Nanobody design against a eukaryotic thioredoxin

How can a protein grip a surface that mixes greasy side chains, exposed backbone and negative charge? Around its redox-active site, this eukaryotic thioredoxin offers a tryptophan, a proline and a methionine, loops with free hydrogen-bonding groups, and an acidic patch. A binder must cover the nonpolar parts while replacing the hydrogen bonds that the polar parts make with water.

Target sequence: MSVIHIKSAAEFDTYLSKGKCAVDFTAVWCGPCQFIGPKFDALSKKYTTIQFLKVDVDEVAEIAERLAISAMPTFCFFDNGQQSVSQLVGANEKELDRKLTELESS

Starting nanobody: QVQLVESGGGLVQAGGSLRLSCTASGRTGGIQRVAWFRQAPGKERDRVSAIWLKDGKIWYHDSVKGRFTISRDNAKNTVYLQMNSLKPEDTAVYYCAASALETPPEGVSRFYWGQGTQVTVSS

Backbone model:
């Protein structure tokens, strides 16, 4: 399953309405984001029941503002538009994997 | 904590120039990158320019290349945006944003915004 790069708030809302989503809030200038980005991509192949989305906070600032994202990377987890698993702040691959397992089981 | 204050906005005729300033205060030692964004009424916020403070790398959006210049004065904790050959399309609120490395363990960059400064370019 490929990671979807979100280009608009409308597109984001559409994906969130369709089951389980994991969202990587990221920016090009964010060093830790660049470190964990490939690991997020690899995890998308492990958790095939989850849609993996990337939101660049500079390209689609509206989404980050709505969700009060103020640190990067931040990972958010949705089940049919509801945040069923608490967000992860920081480039922690082990914790990211754990939260994805939690989302998949919920 | 990082606070950012923009200044230098105002009204200018097309073809004119303005110089915006973004002055940082607080825990400024961790700032890695400063960027300028702009947002016109009813429009999405657009990235205008950025500077990486470690290696001095600079980026410009295509719409401003050749007209805008980002620079910095480390002694004053200030980043500037020199805006030349201004067009009515450049009218917007201009925001300074900074990313700063927070204290580990997790490798986090926190994003700080200034309050914005209005730039109006009349024809």
């Amino acid at each position: 399953m490929s990671v979807i790069h979100i280009k608009s708030a409308a597109e984001f809302d559409t994906y969130l309405s369709k089951g389980k989503c994991a969202v990587d809030f990221t920016a090009v200038w964010c060093g830790p984001c660049q470190f964990i980005g490939p690991k997020f991509d690899a995890l998308s192949k492990k958790y095939t029941t989850i849609q993996f989305l990337k939101v660049d906070v500079d390209e689609v600032a509206e989404i980050a503002e709505r969700l009060a994202i103020s640190a990067m990377p931040t990972f958010c987890f949705f089940d049919n538009g509801q945040q069923s698993v608490s967000q992860l702040v920081g480039a922690n691959e082990k914790e990211l994997d754990r939260k994805l397992t939690e989302l998949e089981s919920s | 904590q990082v606070q950012l204050v923009e200044s230098g906005g105002g009204l200018v005729q097309a073809g004119g120039s303005l110089r915006l300033s973004c002055t940082a205060s607080g825990r400024t030692g961790g700032i890695q990158r400063v960027a300028w964004f702009r947002q016109a009424p009813g429009k999405e916020r657009d990235r205008v320019s950025a500077i990486w403070l470690k290696d001095g790398k600079i980026w410009y959006h295509d719409s401003v290349k050749g007209r805008f210049t980002i620079s910095r004065d480390n002694a004053k904790n200030t980043v500037y945006l020199q805006m030349n050959s201004l067009k009515p399309e450049d009218t917007a609120v201009y925001y300074c944003a900074a990313s700063a490395l927070e204290t580990p363990p997790e490798g986090v960059s926190r994003f700080y915004w200034g309050q914005g400064t209005q730039v109006t370019v009349s024809s």

None of these binders has been made or tested, and all structures and binding effects are predictions. Numbering is sequential along each chain, not by an antibody scheme, and CDR1, CDR2 and CDR3 are the nanobody's binding loops. Each step makes one or two swaps in the working design, the best nanobody so far. Initially that is the starting sequence, which has no reliably modelled position on the target.

The first step swaps arginine 33 to lysine in CDR1 and serine 109 to glutamate in CDR3. Carrying both, the binder forms a predicted interaction that roughly matches that of the working design. One swap preserves a positive charge and the other adds a negative one, but the binding arrangement remains uncertain, and neither is kept.

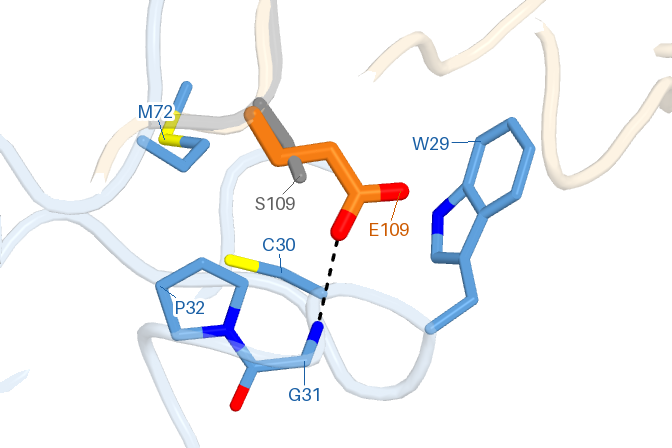
Serine 109 to glutamate near target Trp29, Pro32 and Met72, with the old side chain gray, the new one orange and target residues blue. In every panel, a dashed line is a polar contact in that particular model; only those that persist from model to model count as bonds in the text.

Next comes valine 34 to methionine in CDR1. Set against the working design, this variant is predicted to be a roughly equivalent binder. The longer, more flexible side chain finds no consistent contact with the target, which may be why it matters little. Valine stays.

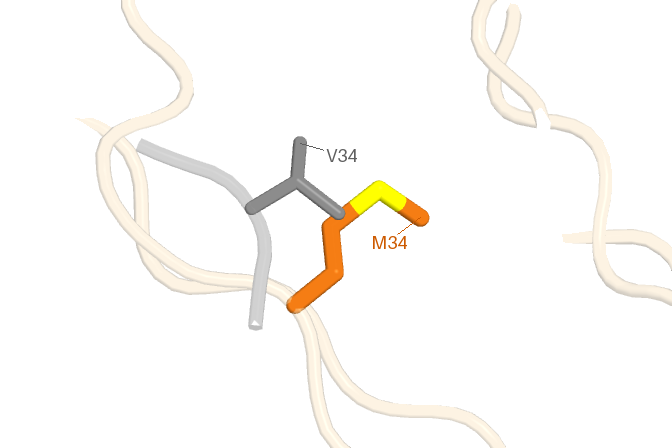
Valine 34 to methionine, with no target residue near enough to draw.

The next step changes arginine 33 to tyrosine. Predicted binding is essentially unchanged. Trading a long, charged side chain for a bulky ring still leaves the nanobody without a dependable placement, and the swap is dropped.

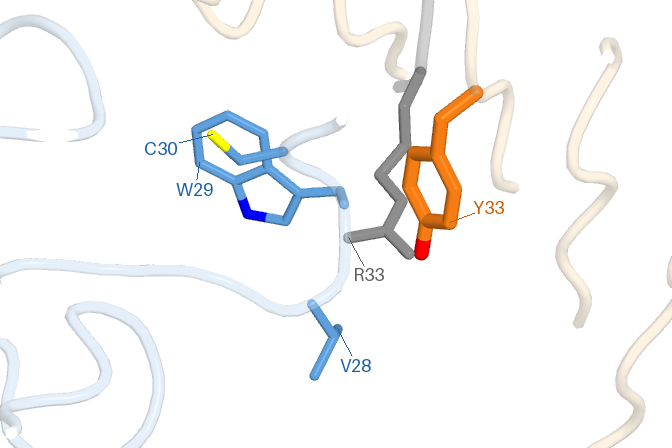
Arginine 33 to tyrosine beside target Val28, Trp29 and Cys30.

At the same position, arginine 33 to aspartate has an unfavorable effect on predicted binding. The swap reverses the charge and shortens the side chain, but with neither version reliably placed, no contact explains the decline. Arginine remains.

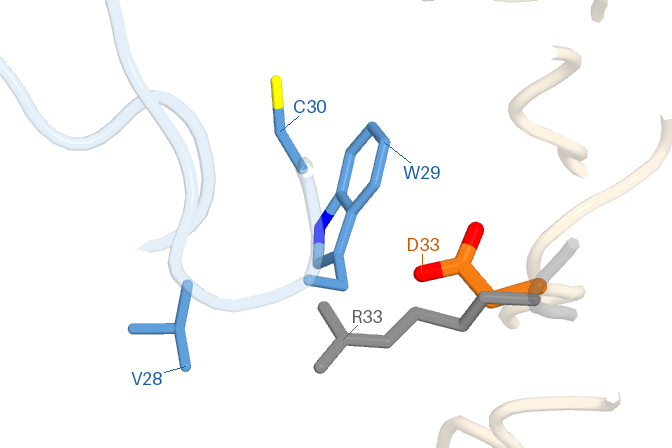
Arginine 33 to aspartate beside target Val28, Trp29 and Cys30.

In CDR3, glycine 107 to asparagine is paired with arginine 110 to lysine. The computed verdict is a loss. Replacing glycine restricts the backbone, and lysine offers fewer hydrogen-bond donors than arginine, but without a trustworthy complex neither can be blamed. Both are discarded.

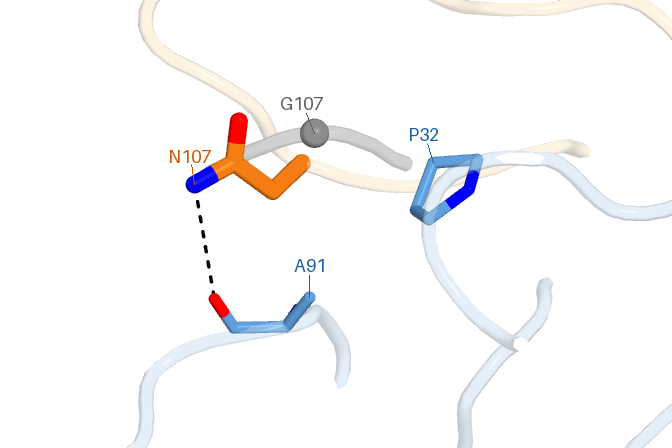
Glycine 107 to asparagine near target Pro32 and Ala91.

Carrying serine 109 to arginine, the binder forms a weaker predicted interaction than the working design does. A small polar residue has become large and positive, yet the placement is again too uncertain to show why this hurts. The starting sequence still stands.

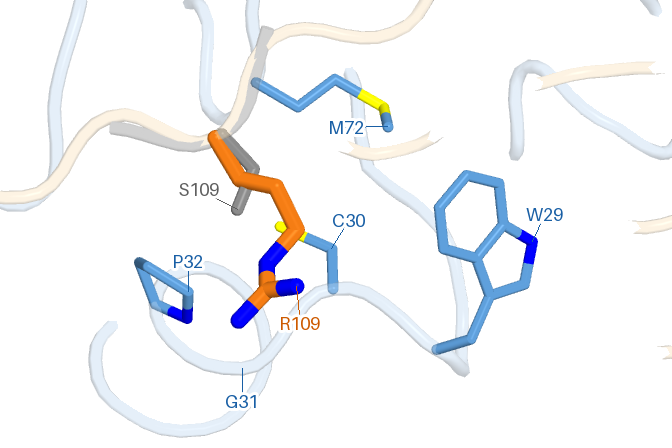
Serine 109 to arginine near target Trp29, Pro32 and Met72.

The following step combines arginine 33 to alanine with proline 105 to asparagine in CDR3. Set against the working design, the variant is a stronger predicted binder. A defined complex now appears, with the binder's Ala33 resting against target Trp29, while Asn105 has no lasting contact. A small nonpolar residue plausibly makes room for the tryptophan ring, though removing proline could also free CDR3 to adjust, so the credit cannot be divided. This becomes the working design.

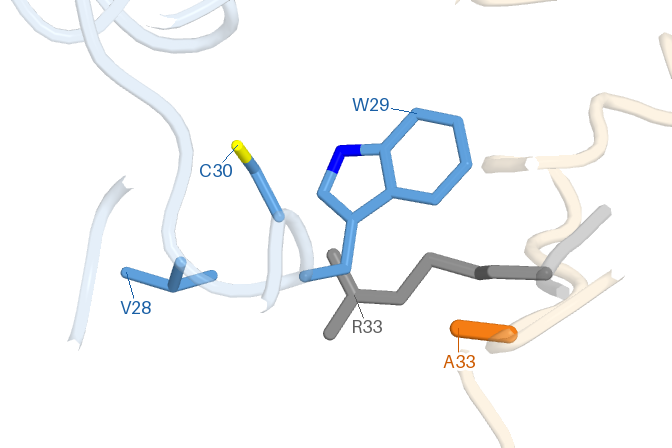
Arginine 33 to alanine beside target Val28, Trp29 and Cys30.

Two CDR3 swaps follow, serine 99 to glycine and glycine 107 to phenylalanine. Predicted binding is impaired. The binder's Ser99 lay against target Trp29 and hydrogen-bonded to its backbone, whereas glycine only grazes it, and the binder's framework residue Phe37 also loses touch with Trp29. Phe107 keeps the backbone hydrogen bond to target Ala91 and adds packing against Ala91 and Pro32. That apparently fails to make up for the looser hold on the tryptophan, and the pair is dropped.

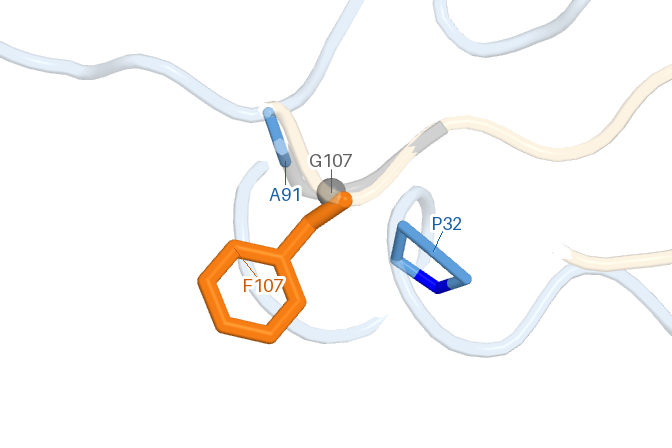
Glycine 107 to phenylalanine near target Pro32 and Ala91.

Alanine 35 to phenylalanine in CDR1, together with phenylalanine 111 to tyrosine in CDR3, has an unfavorable predicted effect. Phe35 presses on target Trp29, which alanine only brushed. Tyr111 gives up its predecessor's contact with Trp29, keeps Met72, reaches Val57, and hydrogen-bonds to Asp58 and the Ser70 backbone, all on the target. Meanwhile the binder's Phe37 loses Trp29 and Asp58, and its Ser99 loses its hydrogen bond. The added bulk may displace established contacts, and neither swap is kept.

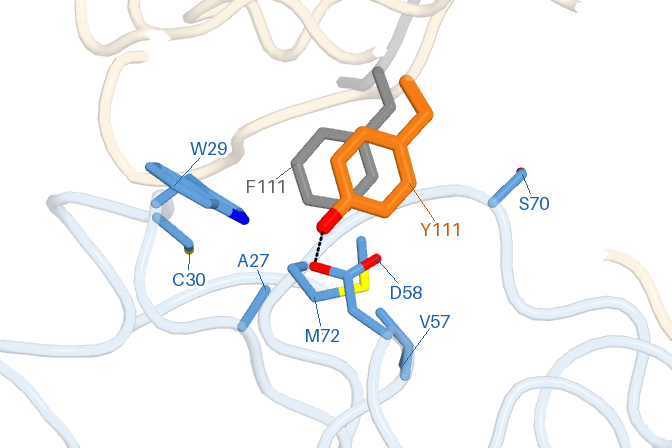
Phenylalanine 111 to tyrosine among target Trp29, Val57, Asp58, Ser70 and Met72.

Serine 109 to glutamate now returns on its own. The computed verdict is a loss. Glutamate preserves the backbone hydrogen bond to target Met72 and adds packing on target Cys30 and Pro32. However, the binder's Ser99 loses its hydrogen bond to Trp29, and its Leu101 comes away from Pro32. The longer side chain seems to unsettle its neighbors, so serine is retained.

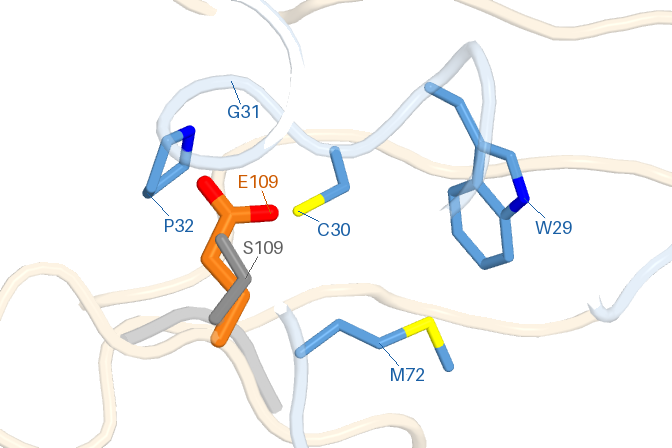
Serine 109 to glutamate near target Cys30, Pro32 and Met72.

The next step pairs serine 99 to leucine with serine 109 to glutamate. Carrying both, the binder forms a stronger predicted interaction than the working design does. Leu99 gives up serine's hydrogen bond but lies against target Trp29, Cys30 and Met72, and the binder's Trp52, in CDR2, now bonds to the Trp29 backbone. Glu109 makes the same contacts as in the previous step and also accepts a hydrogen bond from the backbone of target Gly31, although the binder's Leu101 again leaves Pro32. Only leucine separates these two steps, so it makes the difference when glutamate is present, probably by filling nonpolar space. Both swaps are carried forward.

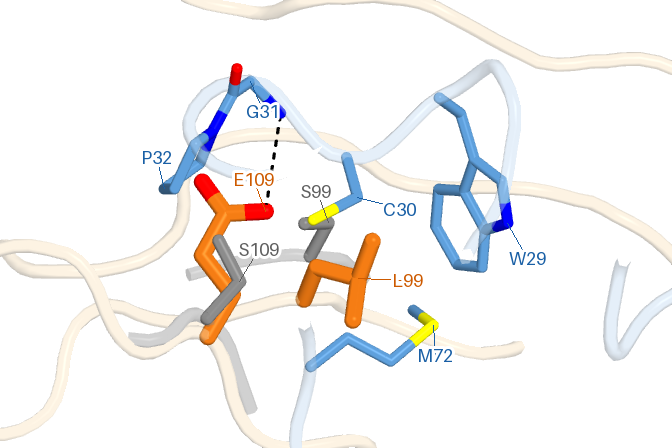
Serine 99 to leucine and serine 109 to glutamate around target Trp29, Cys30, Gly31, Pro32 and Met72.

Set against this working design, the glutamate 109 to lysine variant is a far weaker predicted binder. The complex can no longer be modelled with confidence. Target Gly31 lies at the start of a helix, where free backbone NH groups suit a carboxylate, and lysine's amine cannot accept their hydrogen bonds. Together with the earlier arginine result, this suggests that positive charge fits poorly here. Glutamate stays.

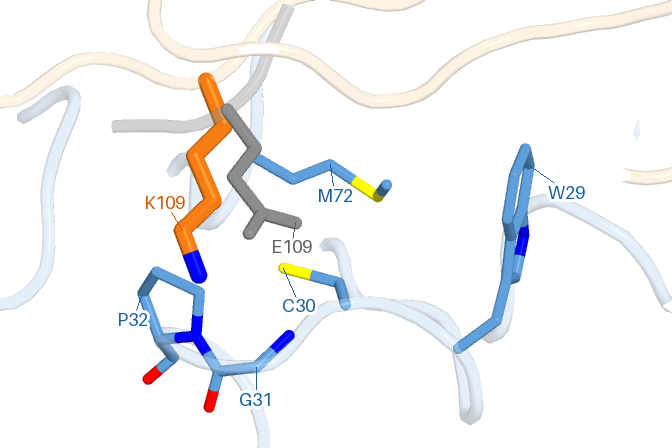
Glutamate 109 to lysine, with the variant overlaid on the earlier design's pose, near target Cys30, Gly31, Pro32 and Met72.

Alanine 33 to tyrosine is then combined with alanine 97 to proline in CDR3. Predicted binding is severely impaired. Both alanines sat against target Trp29, and the variant has no reliable placement. Tyrosine may crowd the ring, and proline may distort the binder's backbone. Either could be responsible, and both are rejected.

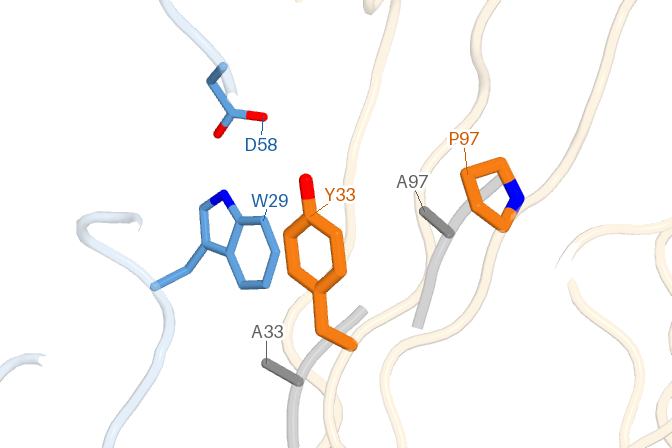
Alanine 33 to tyrosine and alanine 97 to proline near target Trp29 and Asp58.

Valine 108 to alanine, in CDR3, has a favorable effect on predicted binding. Valine packed against target Val89, whereas alanine only lightly touches target Pro32, Met72, Pro73, Val89 and Gly90. The binder's Asn105 gains a hydrogen bond to the Val89 backbone, suggesting that the smaller side chain lets the loop settle closer. Ala108 joins the working design.

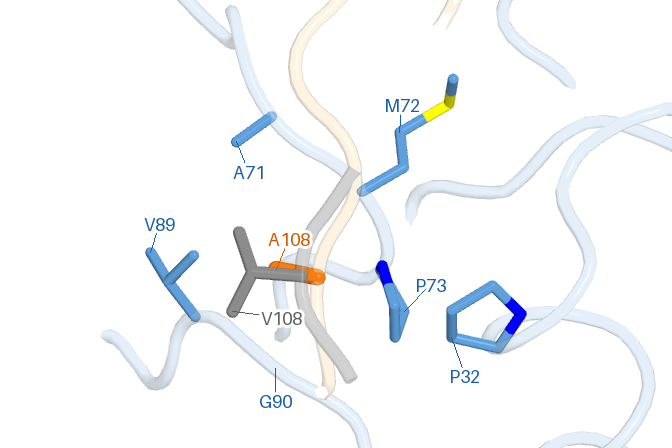
Valine 108 to alanine among target Pro32, Met72, Pro73, Val89 and Gly90.

The next swaps are alanine 35 to valine and tryptophan 52 to phenylalanine. The computed verdict is a large loss. Both original residues packed on target Trp29, and Trp52 also hydrogen-bonded to its backbone, but now no dependable complex forms. Phenylalanine lacks tryptophan's ring NH, and branched valine needs more room than alanine, so either could be at fault. Neither is kept.

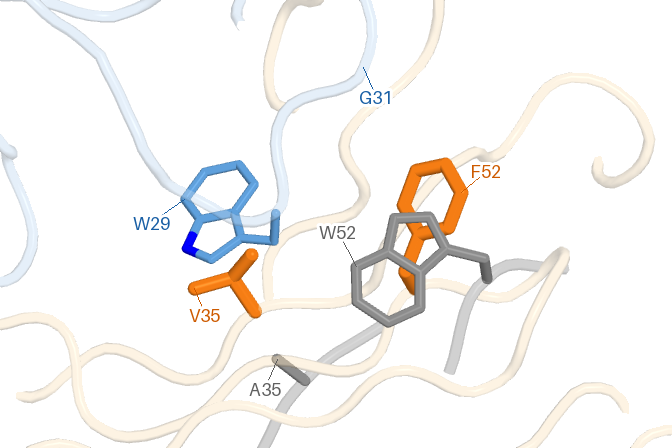
Tryptophan 52 to phenylalanine and alanine 35 to valine near target Trp29 and Gly31.

Carrying phenylalanine 111 to lysine, the binder forms a stronger predicted interaction than the working design does. Phenylalanine lay against target Ser70 and Met72 and made a backbone hydrogen bond with Ser70. Lysine instead rests on target Trp29 and forms a salt bridge with target Asp58. Its hydrocarbon stem and charged tip appear well matched to a spot where a ring adjoins an acid. The swap is carried forward.

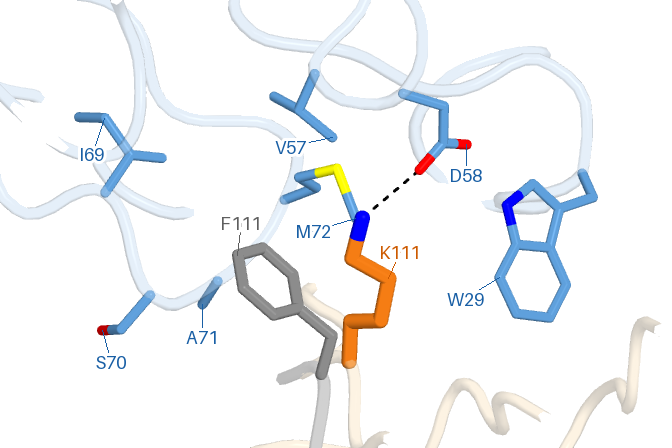
Phenylalanine 111 to lysine among target Trp29, Asp58, Ser70 and Met72.

Another step joins alanine 33 to serine with arginine 110 to histidine. Set against the working design, the variant is a weaker predicted binder. Ser33 still touches target Trp29 and adds a hydrogen bond to its backbone. However, His110 only packs on target Ala71, giving up arginine's hydrogen bond and packing with target Ser70, and the binder's Lys111 slips off Trp29. These losses may outweigh the new bond, though the swaps cannot be judged separately. Both are dropped.

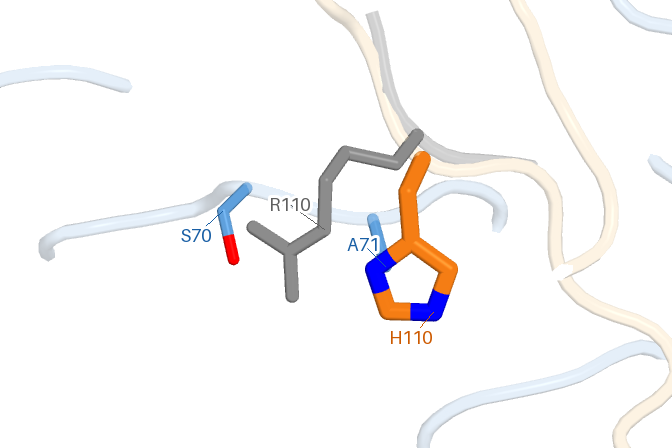
Arginine 110 to histidine near target Ser70 and Ala71.

The best design overall is therefore the one that introduced Lys111, and it also carries Ala33, Leu99, Asn105, Ala108 and Glu109. It has a confidently modelled interface and is predicted to bind far better than the starting nanobody.

Final nanobody: QVQLVESGGGLVQAGGSLRLSCTASGRTGGIQAVAWFRQAPGKERDRVSAIWLKDGKIWYHDSVKGRFTISRDNAKNTVYLQMNSLKPEDTAVYYCAALALETPNEGAERKYWGQGTQVTVSS

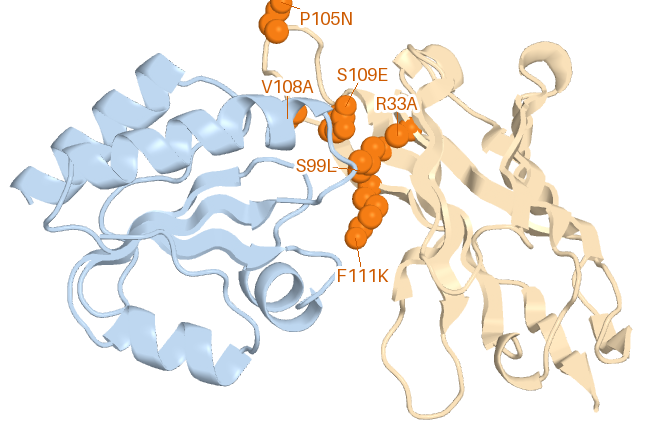
The whole final complex, with the target pale blue, the binder pale orange and the side chains that differ from the start as orange spheres.

Above all, the predictions favor enclosing the target's Trp29. The binder surrounds it with small alanines at 33, 35 and 97, larger nonpolar side chains at Phe37 and Leu99, the stem of Lys111, and Trp52, which also hydrogen-bonds to its backbone. Beside this pocket, they favor positive charge facing the acidic patch: the binder's Lys111 pairs with target Asp58, and its framework Arg47 with Asp56, Asp58 and Glu59.

CDR3 supplies the remaining anchors, with backbone hydrogen bonds from Gly107 to target Ala91 and from Glu109 to target Met72, and a hydrogen bond from Arg110 to target Ser70. The predictions favor a small residue at binder position 108, and glutamate at 109 when leucine occupies 99. They disfavor positive charge at 109 and, on the less certain evidence of paired swaps, enlarging the pocket's alanines or giving up Trp52 or Arg110.